Biochemist: The target is the BID domain-containing protein, a Bartonella effector.

Target sequence: MSDIAQISVATARIPQTYANAKTALYNCVSVDECQSWADKAAALASYAKQAKDEELMRMATRIRDRAIRRAGELLKQIEPKRGANQNIGAAADTKVLTRTDAAEQAGMSKRQAVTAIRVANVPAEQFEKLVESSTPPTVTKLAEMGTTPAPKPIIDLHGRDPGEFNRSLHFVGDVEEYARQAAEFDLERLLPGLIPAEAERLRAAIQKIDGVHDQIITRI

Starting minibinder: MTVSEKADELLRELEERLSSVSSFEEILRIVGEAADEFIKQQPDEEAAREATREIHFTVLYKFEPS

The predicted pose of the binder on its target:
Amino acid sequence: MSDIAQISVATARIPQTYANAKTALYNCVSVDECQSWADKAAALASYAKQAKDEELMRMATRIRDRAIRRAGELLKQIEPKRGANQNIGAAADTKVLTRTDAAEQAGMSKRQAVTAIRVANVPAEQFEKLVESSTPPTVTKLAEMGTTPAPKPIIDLHGRDPGEFNRSLHFVGDVEEYARQAAEFDLERLLPGLIPAEAERLRAAIQKIDGVHDQIITRI
Amino acid sequence: MTVSEKADELLRELEERLSSVSSFEEILRIVGEAADEFIKQQPDEEAAREATREIHFTVLYKFEPS
Repeated sequence: MSDIAQISVATARIPQTYANAKTALYNCVSVDECQSWADKAAALASYAKQAKDEELMRMATRIRDRAIRRAGELLKQIEPKRGANQNIGAAADTKVLTRTDAAEQAGMSKRQAVTAIRVANVPAEQFEKLVESSTPPTVTKLAEMGTTPAPKPIIDLHGRDPGEFNRSLHFVGDVEEYARQAAEFDLERLLPGLIPAEAERLRAAIQKIDGVHDQIITRI
Repeated sequence: MTVSEKADELLRELEERLSSVSSFEEILRIVGEAADEFIKQQPDEEAAREATREIHFTVLYKFEPS
């Protein structure tokens, strides 16, 4: 068999629907695959416009919007270089992929990557309402909405100055993130693998942690 | 045969042409020409259009031109 195409039409026994494409994009975990979907959807939308098939054009536009949003979501999962949310550093520092590196590997320009991230910043409920409307927006329109700050809620500081409020918020958030990560340790697998020196180091660290936790619980 | 079954047969007939095409735009042109002819042959135009849209989505989902 020739390897000219990655997959032949003959392997597509059941026609795909918009719902199937939507599901495939929701489950997509590759930025380059999302960008490929976006490029194909843009070509289909252009064809549908020339063919004056408004239903096909609308559906292709929706797929493009979803593909770009999904690419942006995946890019956002790449942590910024610095941030308060970096409190349990993964020790697997053999290769750290930046947002720029991931976008470049997917064939995206820096501008395209920023656009995708902005589309991903549109709140999900608003995105779904607009994309599923009778006039789905362009990617550019969605990106503009993703750069506009949401209206600021009036935040009750409970008598604190903004600095104290911010420190308290970050402190609680850091503890919550630690709790999520700690709950994911596979202790059944990890503990038997420790040598005595590692076990002793772990006991010492746990004793420090227990002391801090006791102070927090008794004083809040 | 149902309109959907006829559309599936059309897709199978196109498979040899599409498997050697390296441009997604050319794939869309070939499918579009076949879809236009298919629609003209069907008594229910809207059902035919819906069935050919299914072909376009199949191509979008399954094809990755080299």

All structures and binding outcomes here are model predictions, not measurements.

What does the binder replacement F24W do?

Structural biologist: It leaves predicted binding about the same, so the baseline keeps F24. In the binder's second helix, phenylalanine rests against target K40 and A43. Tryptophan keeps K40 and hydrogen-bonds to its backbone, but loses A43 as the pose shifts. The gain and loss may cancel.

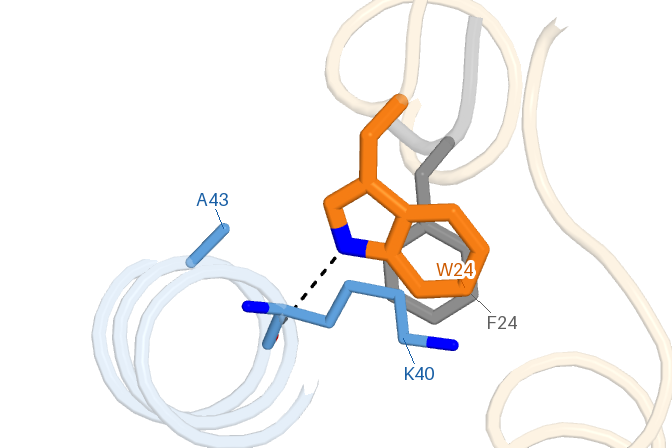
F24W beside target K40 and A43, with the old side chain gray, the new one orange and target residues blue. The close-ups each come from a single predicted structure, whose polar contacts are dashed; the discussion ignores those that don't recur across predictions.

Biochemist: What about T58H, in the third helix?

Structural biologist: It is predicted to boost binding and becomes the baseline. Threonine lies against target P15, whereas histidine only grazes target T17, so these contacts don't explain the gain.

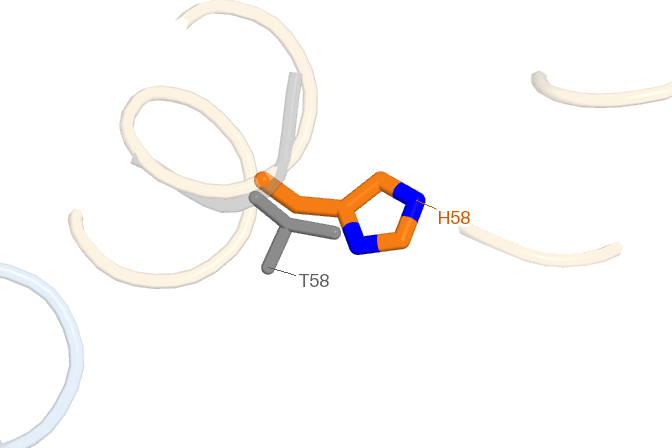
T58H, with the old binder laid onto the new pose and no target residue close enough to draw.

Biochemist: And F24N?

Structural biologist: By the model, this variant is far less likely to bind. It has no reliable pose, so its contacts are unknown. Small, polar asparagine probably cannot replace the nonpolar surface that a ring presents to target K40 and A43.

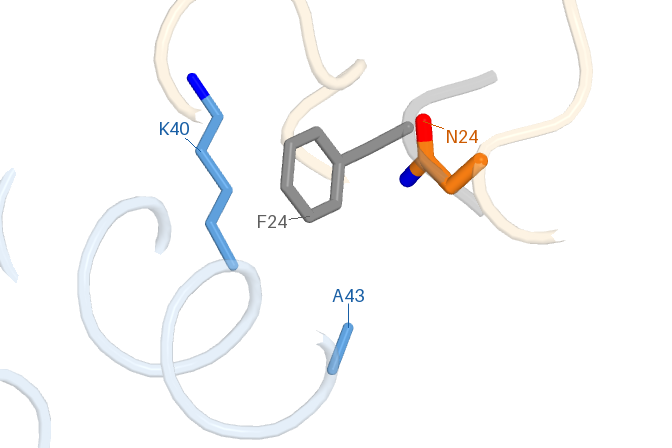
F24N with target K40 and A43.

Biochemist: How does H56Q fare?

Structural biologist: It is predicted to diminish binding greatly. The third-helix histidine touches target L44, Y47 and L56, while glutamine holds only L56. Binder E54 gains a salt bridge to target R13, but that apparently cannot make up for losing a ring against this hydrophobic patch.

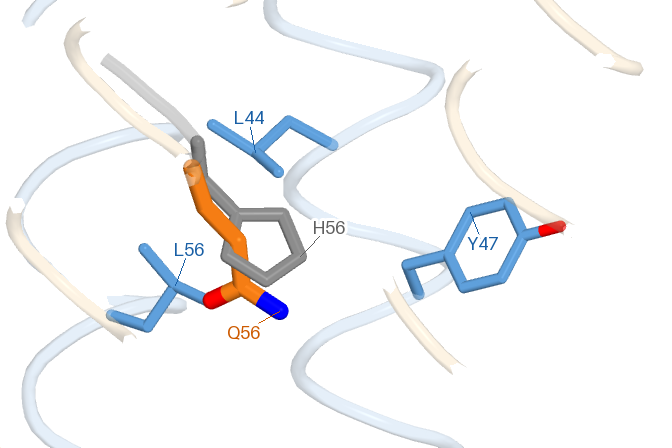
H56Q with target L44, Y47 and L56.

Biochemist: What happens with G32Y, in the second helix?

Structural biologist: Binding becomes much less likely in the model. Glycine just brushes target Y47, while tyrosine presses against Y47 and A51. The pose moves, binder R53 gains a salt bridge to target E55, and binder Y61 leaves target A21. There may be too little room for a large ring without displacing the helix.

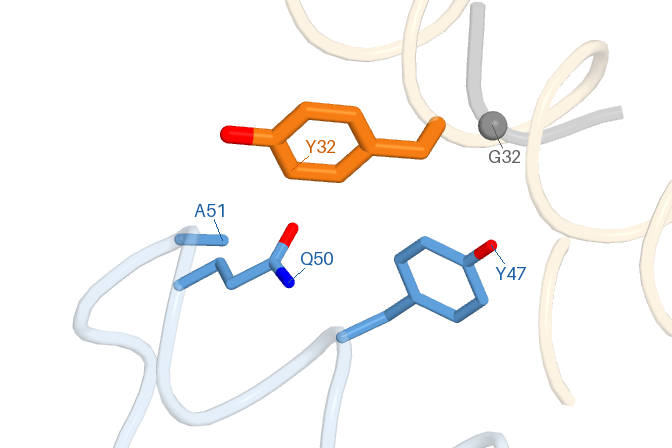
G32Y with target Y47, Q50 and A51.

Biochemist: And Y61M?

Structural biologist: Predicted binding holds about level, and the baseline keeps Y61. This third-helix tyrosine covers target N20, A21, A24 and W37. Methionine retains N20 and W37 and trades the alanines for T17, suggesting that a flexible hydrophobic chain can do a similar job.

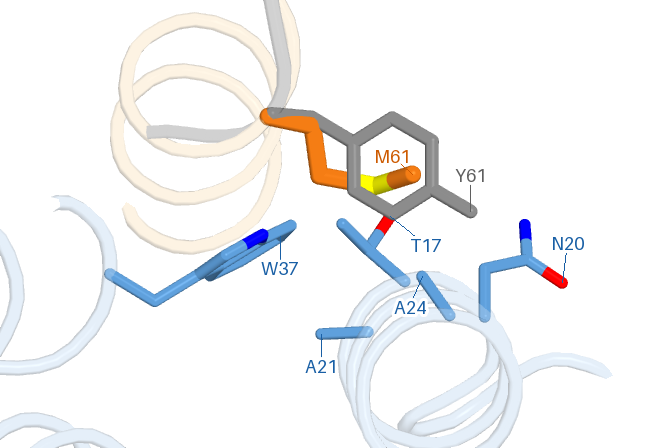
Y61M with target T17, N20, A21, A24 and W37.

Biochemist: What does removing a charge with E50A do?

Structural biologist: The variant is about as likely to bind, by the model, so E50 stays. Neither side chain at this third-helix position makes lasting contact with the target. Binder Y61 loses target A21 here too, so that contact alone seems to matter little.

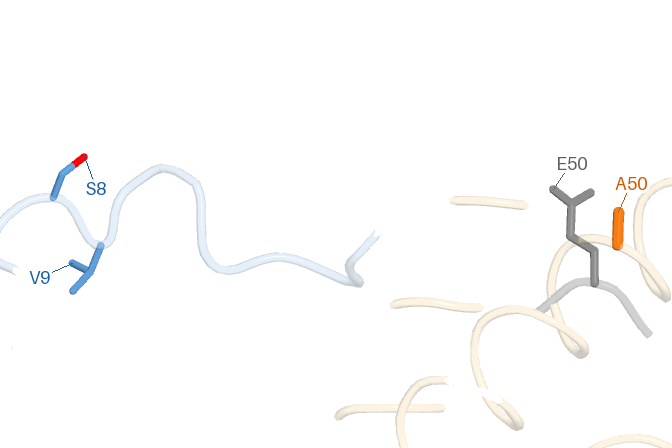
E50A with target S8 and V9.

Biochemist: How about H58K?

Structural biologist: That replacement is predicted to diminish binding, so H58 remains. Histidine's light touch on target T17 gives way to a lysine with no stable partner, and binder L60 loses target I63. The cost may be indirect, through looser packing nearby.

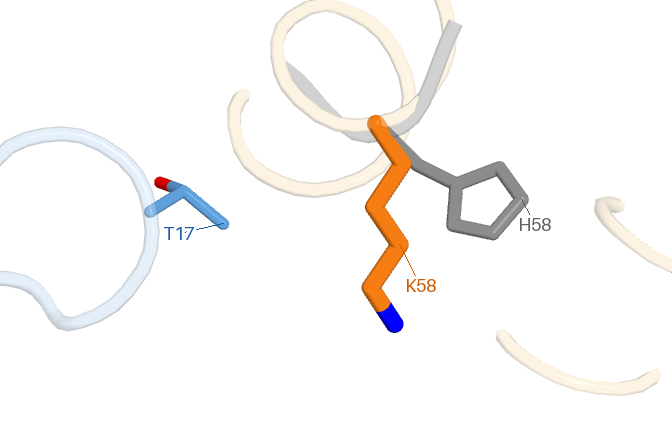
H58K with target T17.

Biochemist: What comes of L60V?

Structural biologist: The model makes binding far less likely. Leucine, late in the third helix, nestles against target W37, K40 and I63. Valine keeps W37, K40 and the backbone hydrogen bond to K40, but exchanges I63 for L44. The pose shifts, and binder Y61 leaves target A21. Valine is shorter and less comfortable in a helix, so both reach and shape may matter.

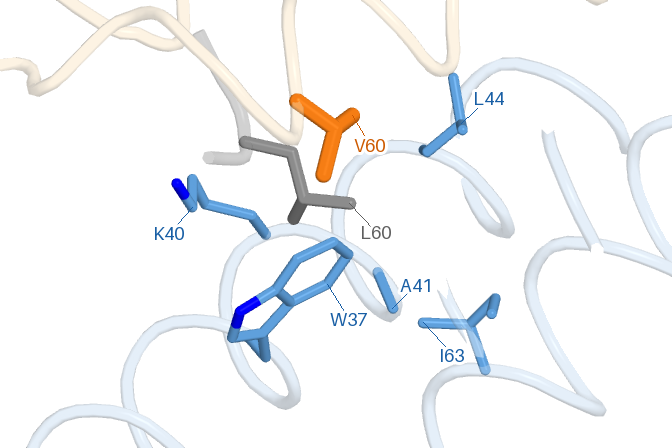
L60V with target W37, K40, A41, L44 and I63.

Biochemist: And R53H, in the same helix?

Structural biologist: This variant is more likely to bind, by the model, and R53H joins T58H in the baseline. Arginine lies against target D53, E55 and L56, with a salt bridge to D53. Histidine keeps those neighbors, hydrogen-bonds to D53 instead and adds target M59. Its compact ring may fit well enough to outweigh both the lost salt bridge and a new approach of binder E50 to the like-charged target E55.

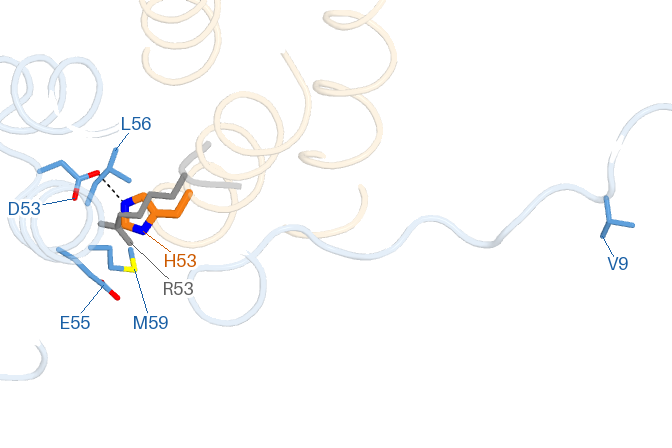
R53H with target V9, D53, E55, L56 and M59.

Biochemist: What does A47F do?

Structural biologist: It is predicted to diminish binding sharply, so A47 stays. Neither residue at this third-helix position consistently touches the target. Elsewhere, binder E54 gains a hydrogen bond to target T17, binder L60 meets target L44, and binder E50 moves away from target E55. None of that explains the drop.

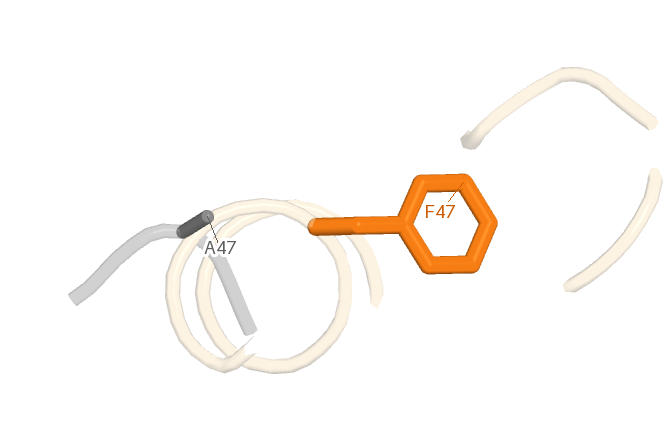
A47F, with no target residue close enough to draw.

Biochemist: What about H56F?

Structural biologist: A boost in binding is predicted, and F56 enters the baseline. Phenylalanine meets the same target residues as histidine: L44, Y47 and L56. Taken with the glutamine variant, this suggests that the patch prefers a ring, especially a nonpolar one. Other shifts may contribute: binder D8 now touches target R13, binder E54 forms a salt bridge with that arginine, and binder E50 no longer sits close to target E55.

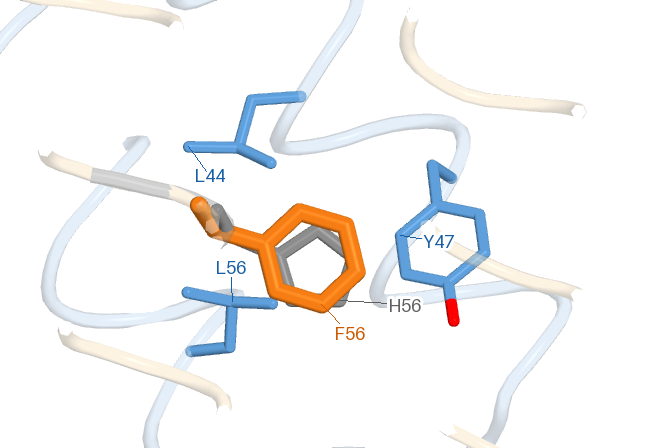
H56F with target L44, Y47 and L56.

Biochemist: How does A47F fare on this baseline?

Structural biologist: The variant is again less likely to bind, by the model, and is set aside. The position still has no steady target partner, but the pose changes. Binder D8 loses its packing against target R13, binder E54 loses its salt bridge there, and binder F57 leaves target Y18. The added bulk may disturb how the binder sits.

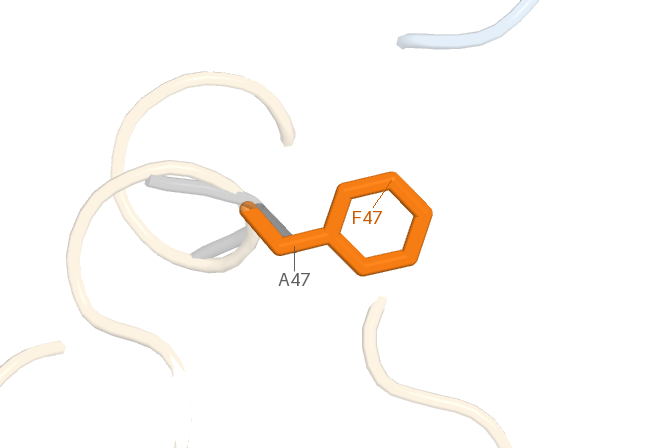
A47F, with the old binder laid onto the new pose and no target residue near enough to show.

Biochemist: And L28V, in the second helix?

Structural biologist: It is predicted to diminish binding, so L28 stays. Leucine reaches target A43 and L44, whereas valine meets Y47 instead. The salt bridge from binder E54 to target R13 also goes, as does binder Y61's contact with target A24. The shorter chain probably cannot fill leucine's place.

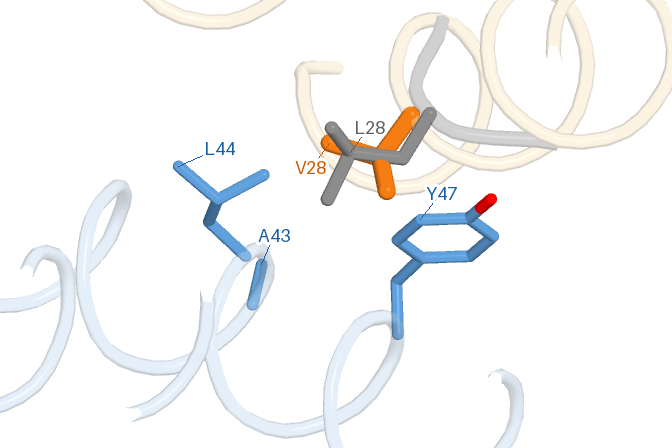
L28V with target A43, L44 and Y47.

Biochemist: What happens with F57W?

Structural biologist: Binding is less likely in the model, and F57 is retained. From the third helix, phenylalanine spans target Q16, T17, Y18, L56, M59 and I63. Tryptophan keeps only T17, M59 and I63. As the pose shifts, binder D8 loses its packing and salt bridge with target R13, and binder H53 loses target M59. The larger ring seems to fit this pocket poorly.

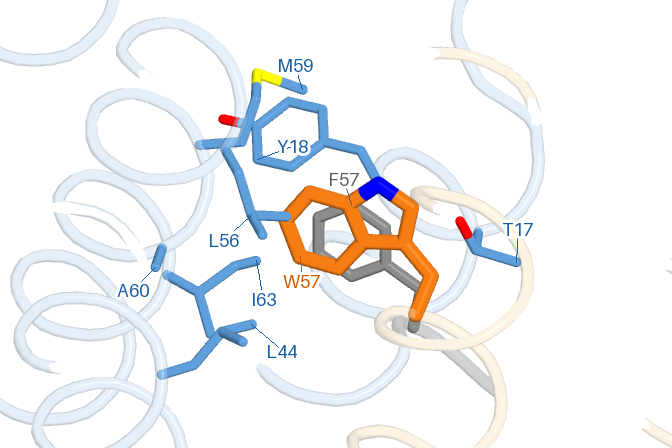
F57W with target T17, Y18, L44, L56, M59, A60 and I63.

Biochemist: Which design comes out best overall?

Structural biologist: The one carrying T58H, R53H and H56F. By the model, it is far more likely to bind than the starting design, and its interface is predicted with confidence.

Final sequence: MTVSEKADELLRELEERLSSVSSFEEILRIVGEAADEFIKQQPDEEAAREATHEIFFHVLYKFEPS

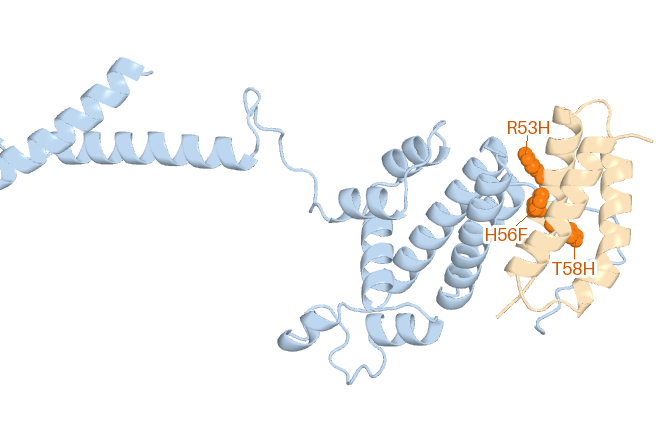
The final complex, with the target pale blue, the binder pale orange and the side chains from R53H, H56F and T58H as orange spheres.

Biochemist: So what does this target want from a binder?

Structural biologist: The predictions favor a closely fitted hydrophobic center. On the binder's third helix, that means phenylalanine at 56 against target L44, Y47 and L56, phenylalanine at 57 reaching target Y18, M59 and I63, and leucine at 60 against target W37, K40 and I63. Either tyrosine or methionine at 61 can cover target N20 and W37. The second helix supplies an aromatic ring at 24 beside target K40 and leucine at 28 against target A43 and L44.

Around that center, they favor histidine at binder 53, hydrogen-bonded to target D53, and at 58, which ends up against target Q16, though the reason for its benefit is unclear. The final model also has salt bridges from binder D8 and E54 to target R13 and from binder R49 to target D53, plus backbone hydrogen bonds from binder L60 and F63 to target K40. No variant isolates their value.

The predictions argue against polar amides at binder 24 and 56, valine in place of leucine at 28 and 60, and lysine at 58. They also disfavor extra bulk in the form of tyrosine at 32, tryptophan at 57 or phenylalanine at 47, even though that position makes no steady contact with the target.